The starting design is a nanobody of 114 residues, modelled against a bacterial toxin. Residues are numbered sequentially along each chain, not by an antibody numbering scheme.

Target sequence: MRYQVSVQFEFDPGKSDSNKTKHGINFVEAQALWKSKHVLLGAKGALEKRYLIIGRIGGEYWSAIITYRGAAIRIISVRKSTAIEIEAYAKIAG

Starting nanobody: QVQLVESGGGLVQVGGSLRLSCVVSGSVSIYGAIGWYRQAPGKRREMVADIFADGVTDYAGSVKGRFTISRDNAKKTSYLQMNNVKPEDTGVYYCRLLGYASYWGQGTQVTVSS

Predicted starting complex, target first:
């Protein structure tokens, strides 16, 4: 049996709005991170496993904290990437 | 279209070794996390090991010290080296890619015989 899963995103709409105010991007716009080359790393310390996605939207690097809920991706927060995160992206995705 | 193909499953004696492979074909999401999961009949699918794009690994307690996960990003392949296998390691082993989406392979059967 072959399984193929469509990408579904979920998020708290209130957090998406506040993220836009604070960081200049909401969680709908942030879905563009998954449209191009991106790097997924582990994020430690959470009871539910969290991951760090580093990628580009336009000319800028963005970092998102996410978790997987079955086939869905739950976006928790998004901000511009730090210099360390950009360096990691370059080393891995080159 | 991302596809994952597991291989290397089969019959192995208690205390023996087996190496599983997972080849990822397609998409830009190869820089994601690759995980190995297993499922015995009538049991829930459980995590065995994860390896992230930077090489950081995580293991279930039941396999730590016996199994080793690795990846070759150039070949888009993950390996699960299973050493000192036990009867409770019997099951279908699936690889999973976390990246663009959560993708699963079709699985490879591992049967540990006494």
């Amino acid at each position: 049996m072959r399984y193929q899963v469509s990408v579904q995103f979920e998020f708290d709409p209130g957090k998406s709005d506040s993220n836009k105010t604070k960081h200049g991007i909401n969680f709908v716009e942030a879905q563009a991170l998954w449209k191009s080359k991106h790097v997924l790393l582990g994020a430690k310390g959470a009871l539910e496993k969290r991951y760090l996605i580093i990628g580009r939207i336009g000319g800028e690097y963005w970092s998102a904290i996410i978790t997987y809920r079955g086939a869905a991706i739950r976006i928790i927060s998004v901000r511009k990437s730090t210099a360390i995160e950009i360096e990691a992206y370059a080393k891995i995705a080159g | 279209q991302v596809q994952l193909v597991e291989s290397g499953g089969g019959l192995v004696q208690v205390g023996g070794s087996l190496r599983l492979s997972c080849v990822v074909s397609g998409s830009v999401s190869i820089y994601g996390a690759i995980g190995w999961y297993r499922q015995a009949p009538g049991k829930r699918r459980e995590m065995v090991a994860d390896i992230f794009a930077d090489g950081v690994t995580d293991y279930a307690g039941s396999v730590k010290g016996r199994f080793t996960i690795s990846r070759d990003n150039a070949k888009k392949t993950s390996y699960l080296q299973m050493n000192n296998v036990k009867p409770e390691d019997t099951g279908v082993y699936y690889c999973r890619l976390l990246g663009y989406a959560s993708y699963w392979g079709q699985g490879t059967q591992v049967t540990v015989s006494s």

The nanobody sits along the target strand running from Val39 to Gly42. In CDR1, Tyr31 hydrogen-bonds backbone to backbone with the target's Leu40. In CDR2, Phe52 lies against the same strand, while Asp50 and Asp58 form salt bridges with the target's Lys49. CDR3 reaches the target's Tyr68 through Leu98, Gly99 and Ser102, and its Val7, Trp34 and His38 through Tyr100.

All structures and changes in binding here come from computation, not measurement. Each mutant carries one substitution in the nanobody and is compared with the baseline, the best design so far.

## Mutant 1: isoleucine in place of Tyr31

Besides its backbone bond, Tyr31 rests against the target's Lys37, Val39, Ile92 and Ala93. With isoleucine here, the predicted verdict is a loss. The model cannot place the mutant reliably, so there are no contacts to interpret. A side chain that branches next to the backbone may fit this spot poorly.

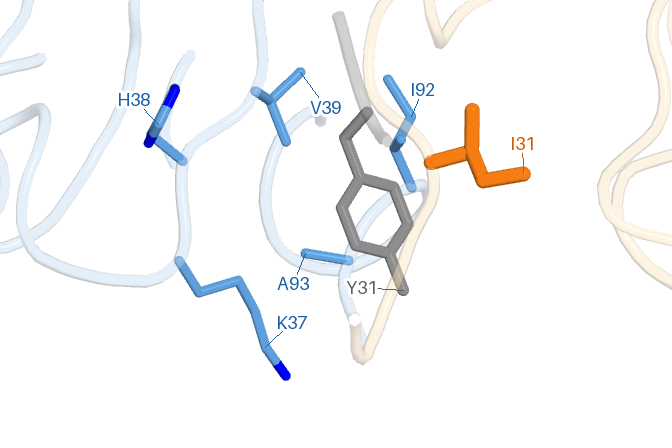
Isoleucine (orange) in place of Tyr31 (gray), with the target's Lys37, Val39, Ile92 and Ala93 in blue. Dashes in these pictures mark polar contacts in a single prediction; the text goes by what most predictions agree on, which may be fewer bonds.

## Mutant 2: lysine in place of Arg96

Arg96, in CDR3, only grazes the target's Tyr68 and Gly70. With lysine in place, predicted binding is weaker than the baseline's. No dependable pose emerges. The charge is unchanged, so arginine's broader, hydrogen-bonding tip may help to support the loop.

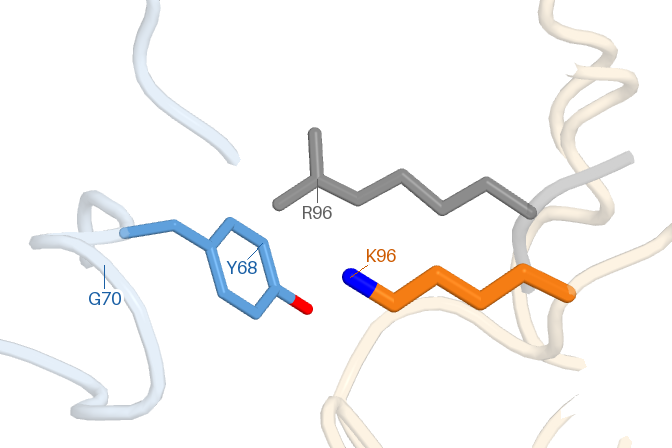
Lysine in place of Arg96, near the target's Tyr68 and Gly70.

## Mutant 3: tyrosine in place of Phe52

Phe52 lies against the target's Leu40, Leu41, Gly42 and Tyr51. The tyrosine mutant is predicted to bind more tightly, and it becomes the baseline. Its ring keeps these contacts except Leu40, and it gains a hydrogen bond to the target's Lys49. The neighbouring Ala53 also forms a backbone bond with Leu40. The likely benefit is a hydroxyl that reaches a polar partner while the ring stays seated.

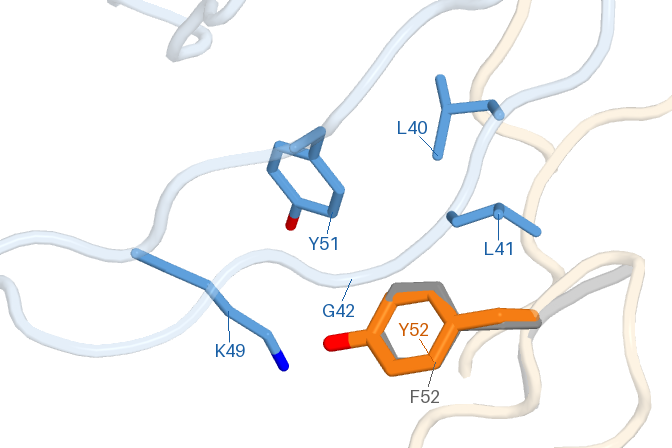
Tyrosine in place of Phe52, with the target's Leu40, Leu41, Gly42, Lys49 and Tyr51.

## Mutant 4: arginine in place of Val56

Val56, in CDR2, has no lasting contact with the target. In this model, arginine appears to leave the nanobody worse at binding. It finds no partner either. Elsewhere, Asp50 gains a hydrogen bond to the target's Tyr51, and Tyr52 and Tyr100 add packing, so the contacts do not explain the loss.

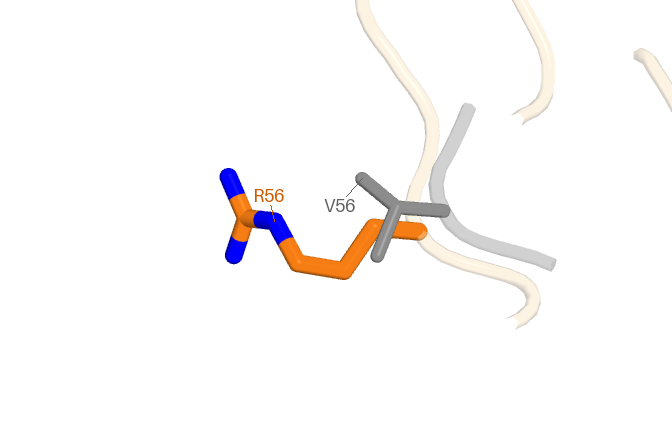
Arginine in place of Val56, with no target residue close enough to be drawn.

## Mutant 5: asparagine in place of Tyr52

Tyr52 covers the target's Leu41, Gly42 and Tyr51 and bonds to its Lys49. For asparagine, the prediction is a large loss. The complex has no trustworthy arrangement. Asparagine can hydrogen-bond, but it is probably too short and polar to stand in for the ring.

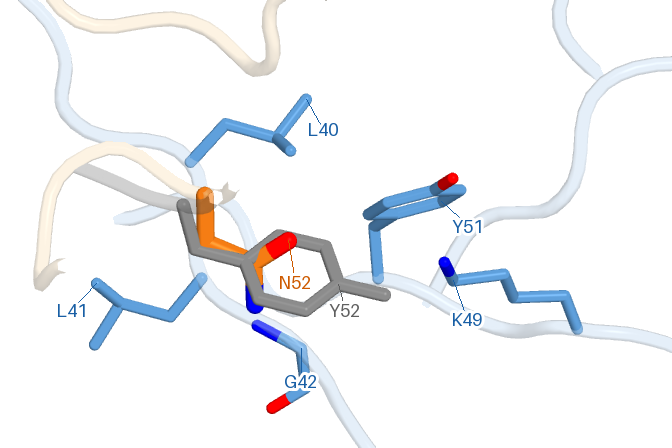
Asparagine in place of Tyr52, beside the target's Leu41, Gly42, Lys49 and Tyr51.

## Mutant 6: arginine in place of Asp54

Asp54, in CDR2, leans on the target's Leu41. With arginine in place, computed binding is far weaker than the baseline's. The model settles on no clear pose. The substitution changes both size and charge, and either could disturb this part of the loop.

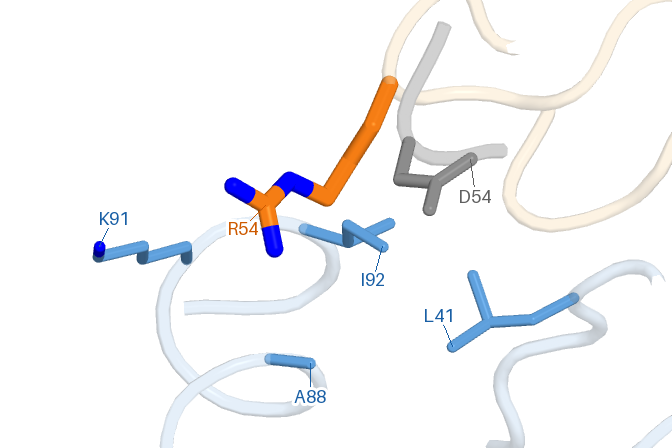
Arginine in place of Asp54, near the target's Leu41, Ala88, Lys91 and Ile92.

## Mutant 7: arginine in place of Tyr52

Tyr52 combines packing on the target strand with its bond to Lys49. The arginine mutant is expected to bind much less tightly. Its placement is uncertain. Arginine has the reach but lacks the aromatic ring, and it would bring a positive charge close to the target's lysine.

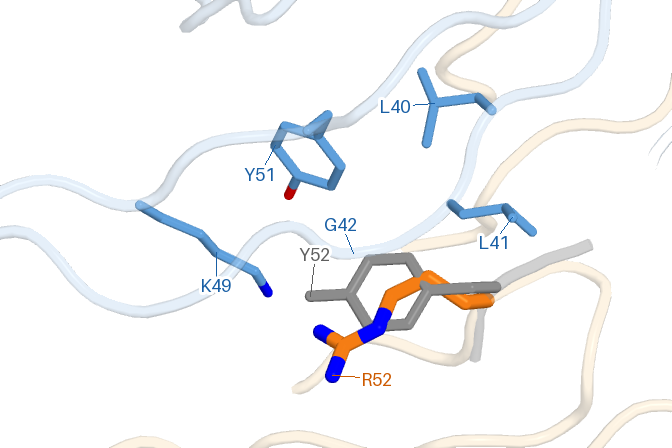
Arginine in place of Tyr52, beside the target's Leu41, Gly42, Lys49 and Tyr51.

## Mutant 8: isoleucine in place of Asp54

Asp54's contact is with a hydrophobic target residue, Leu41. In this model, isoleucine appears to leave the nanobody much worse at binding. No reliable complex results. Matching leucine with a greasy side chain is not enough, perhaps because aspartate helps to shape the CDR2 turn.

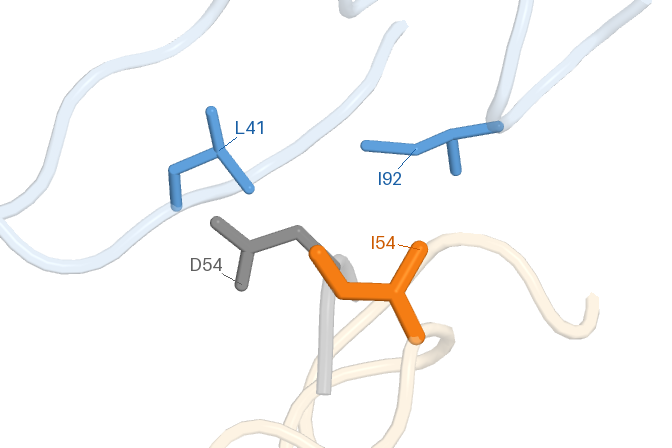
Isoleucine in place of Asp54, near the target's Leu41 and Ile92.

## Mutant 9: valine in place of Gly99

Gly99 hydrogen-bonds through its backbone to the target's Tyr68. For valine, the predicted verdict is neutral, and the baseline stays. The bond survives, as a main-chain interaction can when the side chain changes. Tyr100 gains contact with the target's His38 while Asp50 loses its salt bridge to Lys49, and these shifts may offset each other.

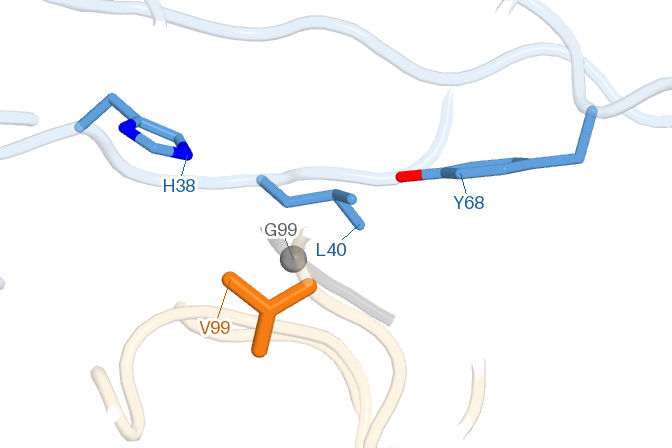
Valine in place of Gly99, with the target's His38, Leu40 and Tyr68.

## Mutant 10: tyrosine in place of Ala53

Ala53 touches the target's Ile92 and shares a backbone bond with its Leu40. With tyrosine in place, predicted binding is weaker than the baseline's. The Ile92 contact remains, but the backbone bond goes and Asp54 leaves Leu41. The bulky ring probably nudges CDR2 off the strand, outweighing some added packing by Tyr52 and Tyr100.

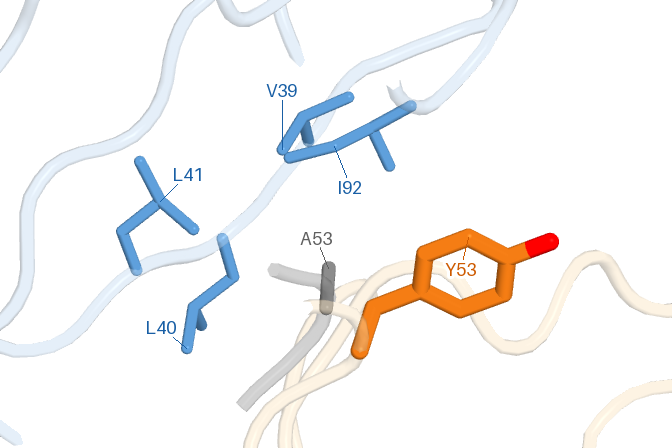
Tyrosine in place of Ala53, with the target's Val39, Leu40, Leu41 and Ile92.

## Mutant 11: asparagine in place of Asp58

Asp58 forms a salt bridge with the target's Lys49. The asparagine mutant is predicted to bind less tightly. The new side chain only brushes the lysine. Since the two residues are nearly the same shape, the missing negative charge is the likely cause.

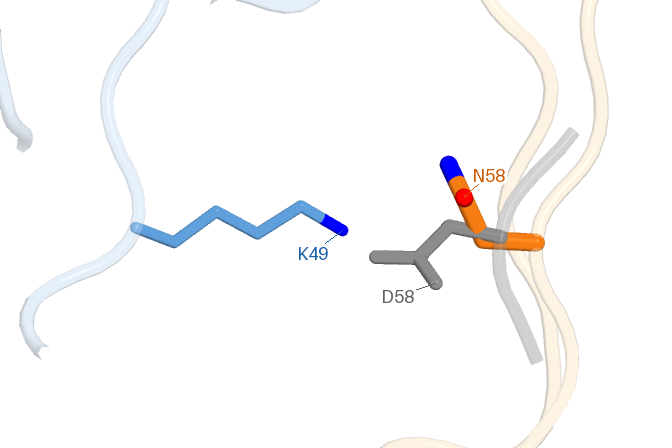
Asparagine in place of Asp58, next to the target's Lys49.

## Mutant 12: glutamate in place of Asp54

Asp54 sits against the target's Leu41. In this model, glutamate appears to leave the nanobody far worse at binding. The pose is unresolved. Keeping the charge does not rescue the position, so the results with arginine, isoleucine and glutamate together suggest a need for aspartate's compact geometry.

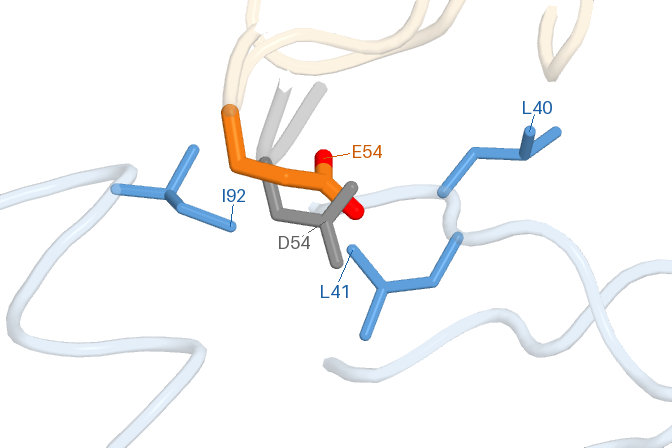
Glutamate in place of Asp54, near the target's Leu40, Leu41 and Ile92.

## Mutant 13: lysine in place of Tyr100

In the baseline, Tyr100 nestles against the target's Val7 and Trp34. For lysine, the prediction is a large loss. The model offers no convincing placement. A flexible, charged chain is probably a poor replacement for a flat ring on this hydrophobic patch.

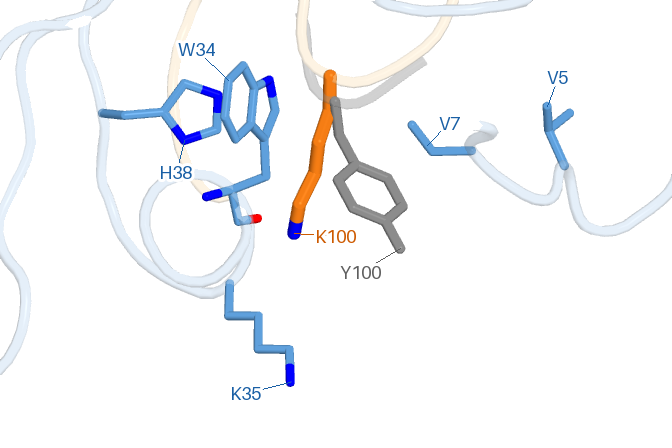
Lysine in place of Tyr100, laid onto the baseline's pose, with the target's Val5, Val7, Trp34, Lys35 and His38.

## Mutant 14: phenylalanine in place of Ala33

Ala33, in CDR1, makes only glancing contact with the target's Leu40. With phenylalanine in place, computed binding is weaker than the baseline's. The ring skims Leu40, Lys49 and Tyr51 without packing firmly, and Asp58 loses its salt bridge. A rigid ring may crowd the space around Lys49.

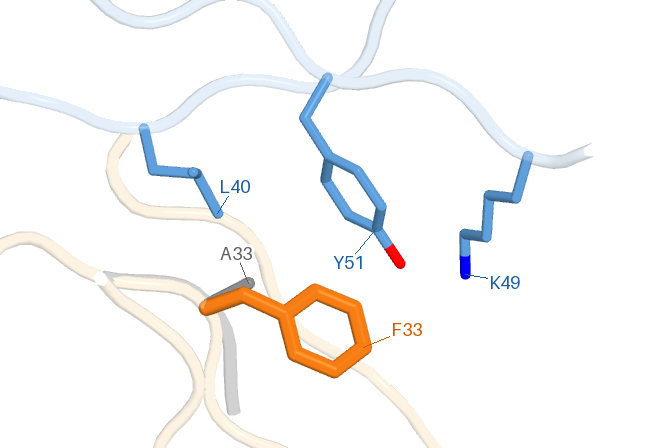
Phenylalanine in place of Ala33, with the target's Leu40, Lys49 and Tyr51.

## Mutant 15: leucine in place of Tyr52

Tyr52 lays its ring on the target's Leu41, Gly42 and Tyr51 and bonds to Lys49. The leucine mutant is expected to bind far less tightly. It has no dependable pose. Hydrophobicity alone seems insufficient: with asparagine and arginine also faring badly, the position appears to need a flat aromatic face.

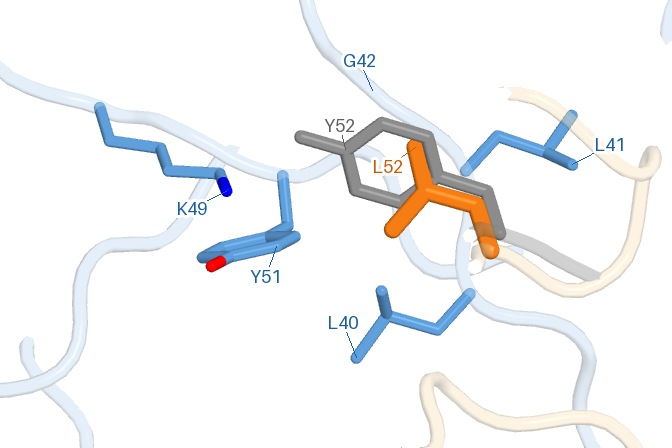
Leucine in place of Tyr52, beside the target's Leu41, Gly42, Lys49 and Tyr51.

## Mutant 16: asparagine in place of Tyr31

Tyr31 touches the target's Lys37, Val39, Ile92 and Ala93 and pairs with the Leu40 backbone. In this model, asparagine appears to leave binding no better or worse, so tyrosine stays. Asparagine keeps the backbone bond and the contacts with Val39 and Ile92. The ring therefore seems dispensable, and isoleucine's loss more likely reflects its shape.

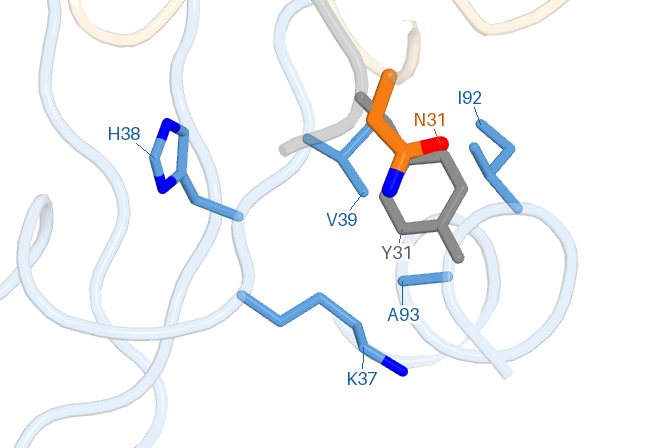
Asparagine in place of Tyr31, with the target's Lys37, Val39, Ile92 and Ala93.

## Mutant 17: alanine in place of Ser102

Ser102 touched the target's Tyr68 in the starting design but has no persistent contact in the baseline. For alanine, the predicted verdict is a gain, and this mutant becomes the baseline, with Tyr52 retained. Alanine also stays clear of the target, but Tyr100 now packs against the target's Phe9. The effect is probably indirect, through the way CDR3 sits.

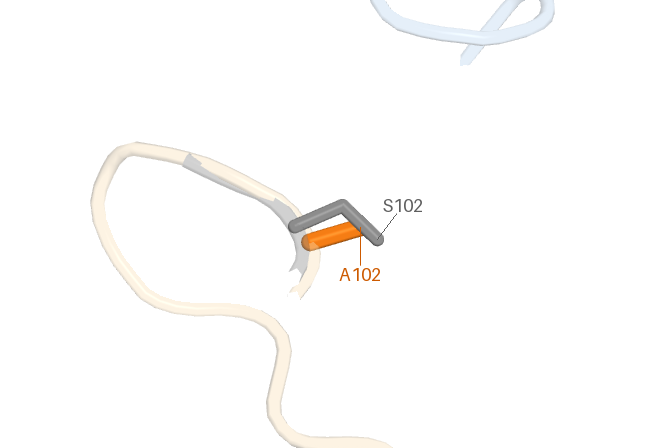
Alanine in place of Ser102, with no target residue close enough to be drawn.

## Mutant 18: proline in place of Tyr31

Tyr31 still bonds to the target's Leu40 and contacts its Lys37, Val39, Ile92 and Ala93. With proline in place, predicted binding is weaker than the baseline's. The backbone bond persists, but the side-chain packing disappears, and Tyr100 loses Phe9. Comparison with asparagine suggests that the bond needs some accompanying contact with Val39 and Ile92.

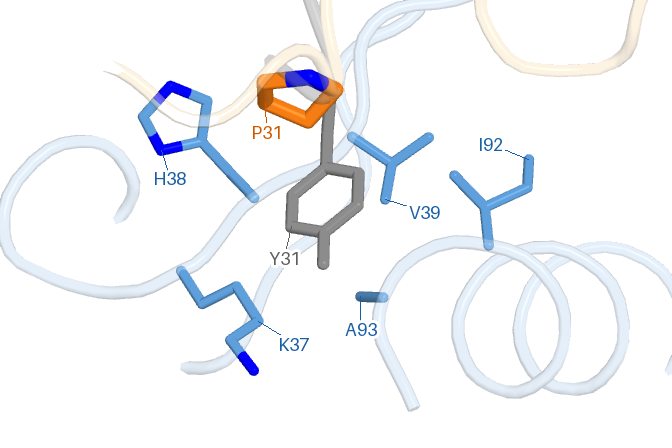
Proline in place of Tyr31, with the target's Lys37, Val39, Ile92 and Ala93.

## Mutant 19: leucine in place of Ala33

In this baseline, Ala33 lightly touches the target's Leu40 and Tyr51. The leucine mutant is predicted to bind far more tightly, and it becomes the baseline. Leucine's own contacts remain light, but Tyr52 now packs on Leu40, and Tyr100 hydrogen-bonds to the backbone of the target's Val7. The Asp50 salt bridge, the Ala53 backbone bond and Tyr52's packing on Lys49 are lost. Leucine may settle the loops where phenylalanine is too bulky, though the contacts do not account for so large a gain.

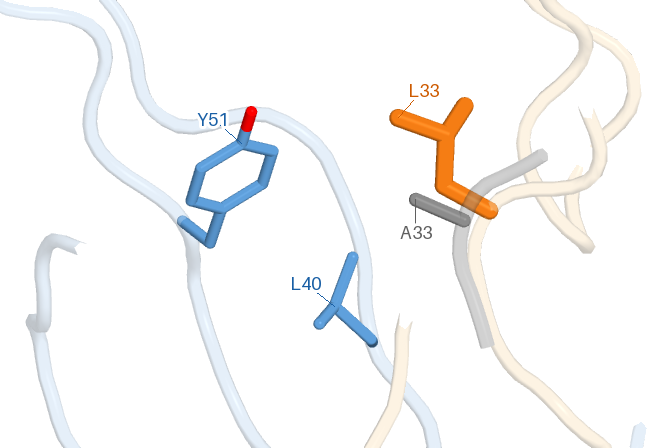
Leucine in place of Ala33, with the target's Leu40 and Tyr51.

## The resulting design

The best design carries leucine in place of Ala33, tyrosine in place of Phe52 and alanine in place of Ser102. It is predicted to bind far better than the starting nanobody, and its interface is modelled with confidence.

Final nanobody: QVQLVESGGGLVQVGGSLRLSCVVSGSVSIYGLIGWYRQAPGKRREMVADIYADGVTDYAGSVKGRFTISRDNAKKTSYLQMNNVKPEDTGVYYCRLLGYAAYWGQGTQVTVSS

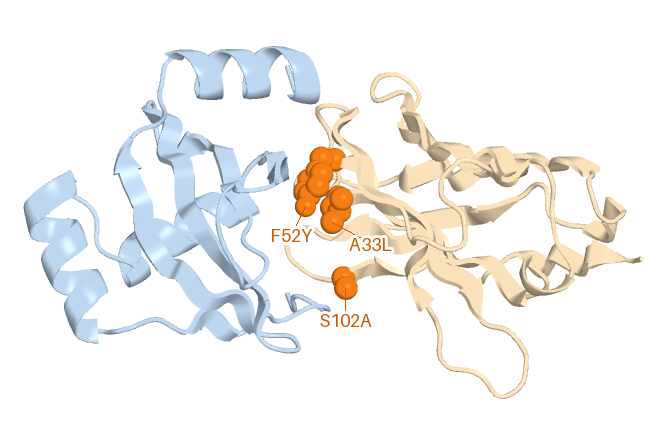
The whole final complex, with the target in pale blue, the nanobody in pale orange and the substituted side chains as orange spheres.

## What this target wants from a binder

The predictions favor a binder that follows the target strand around Leu40 and sets aromatic rings on two patches. Tyrosine at nanobody position 52 covers the target's Leu40 to Gly42 and Tyr51 while bonding to Lys49. Tyrosine at 100 meets the target's Val5, Val7, Phe9 and Trp34.

In CDR1, Val28 and Ser29 hydrogen-bond to the target's His38. Position 31 pairs with the Leu40 backbone and does best with a side chain that also reaches Val39 and Ile92, as tyrosine and asparagine do. In CDR3, Leu98 and Gly99 hold the target's Tyr68.

Around these contacts, the models prefer leucine at nanobody position 33, a small residue at 53, aspartate at 54 and alanine at 102. They also favor keeping Val56, Arg96 and Asp58, although Asp58's salt bridge is not among the final contacts. They argue against nonaromatic residues at 52, lysine at 100, large rings at 33 or 53, isoleucine or proline at 31, and even glutamate at 54.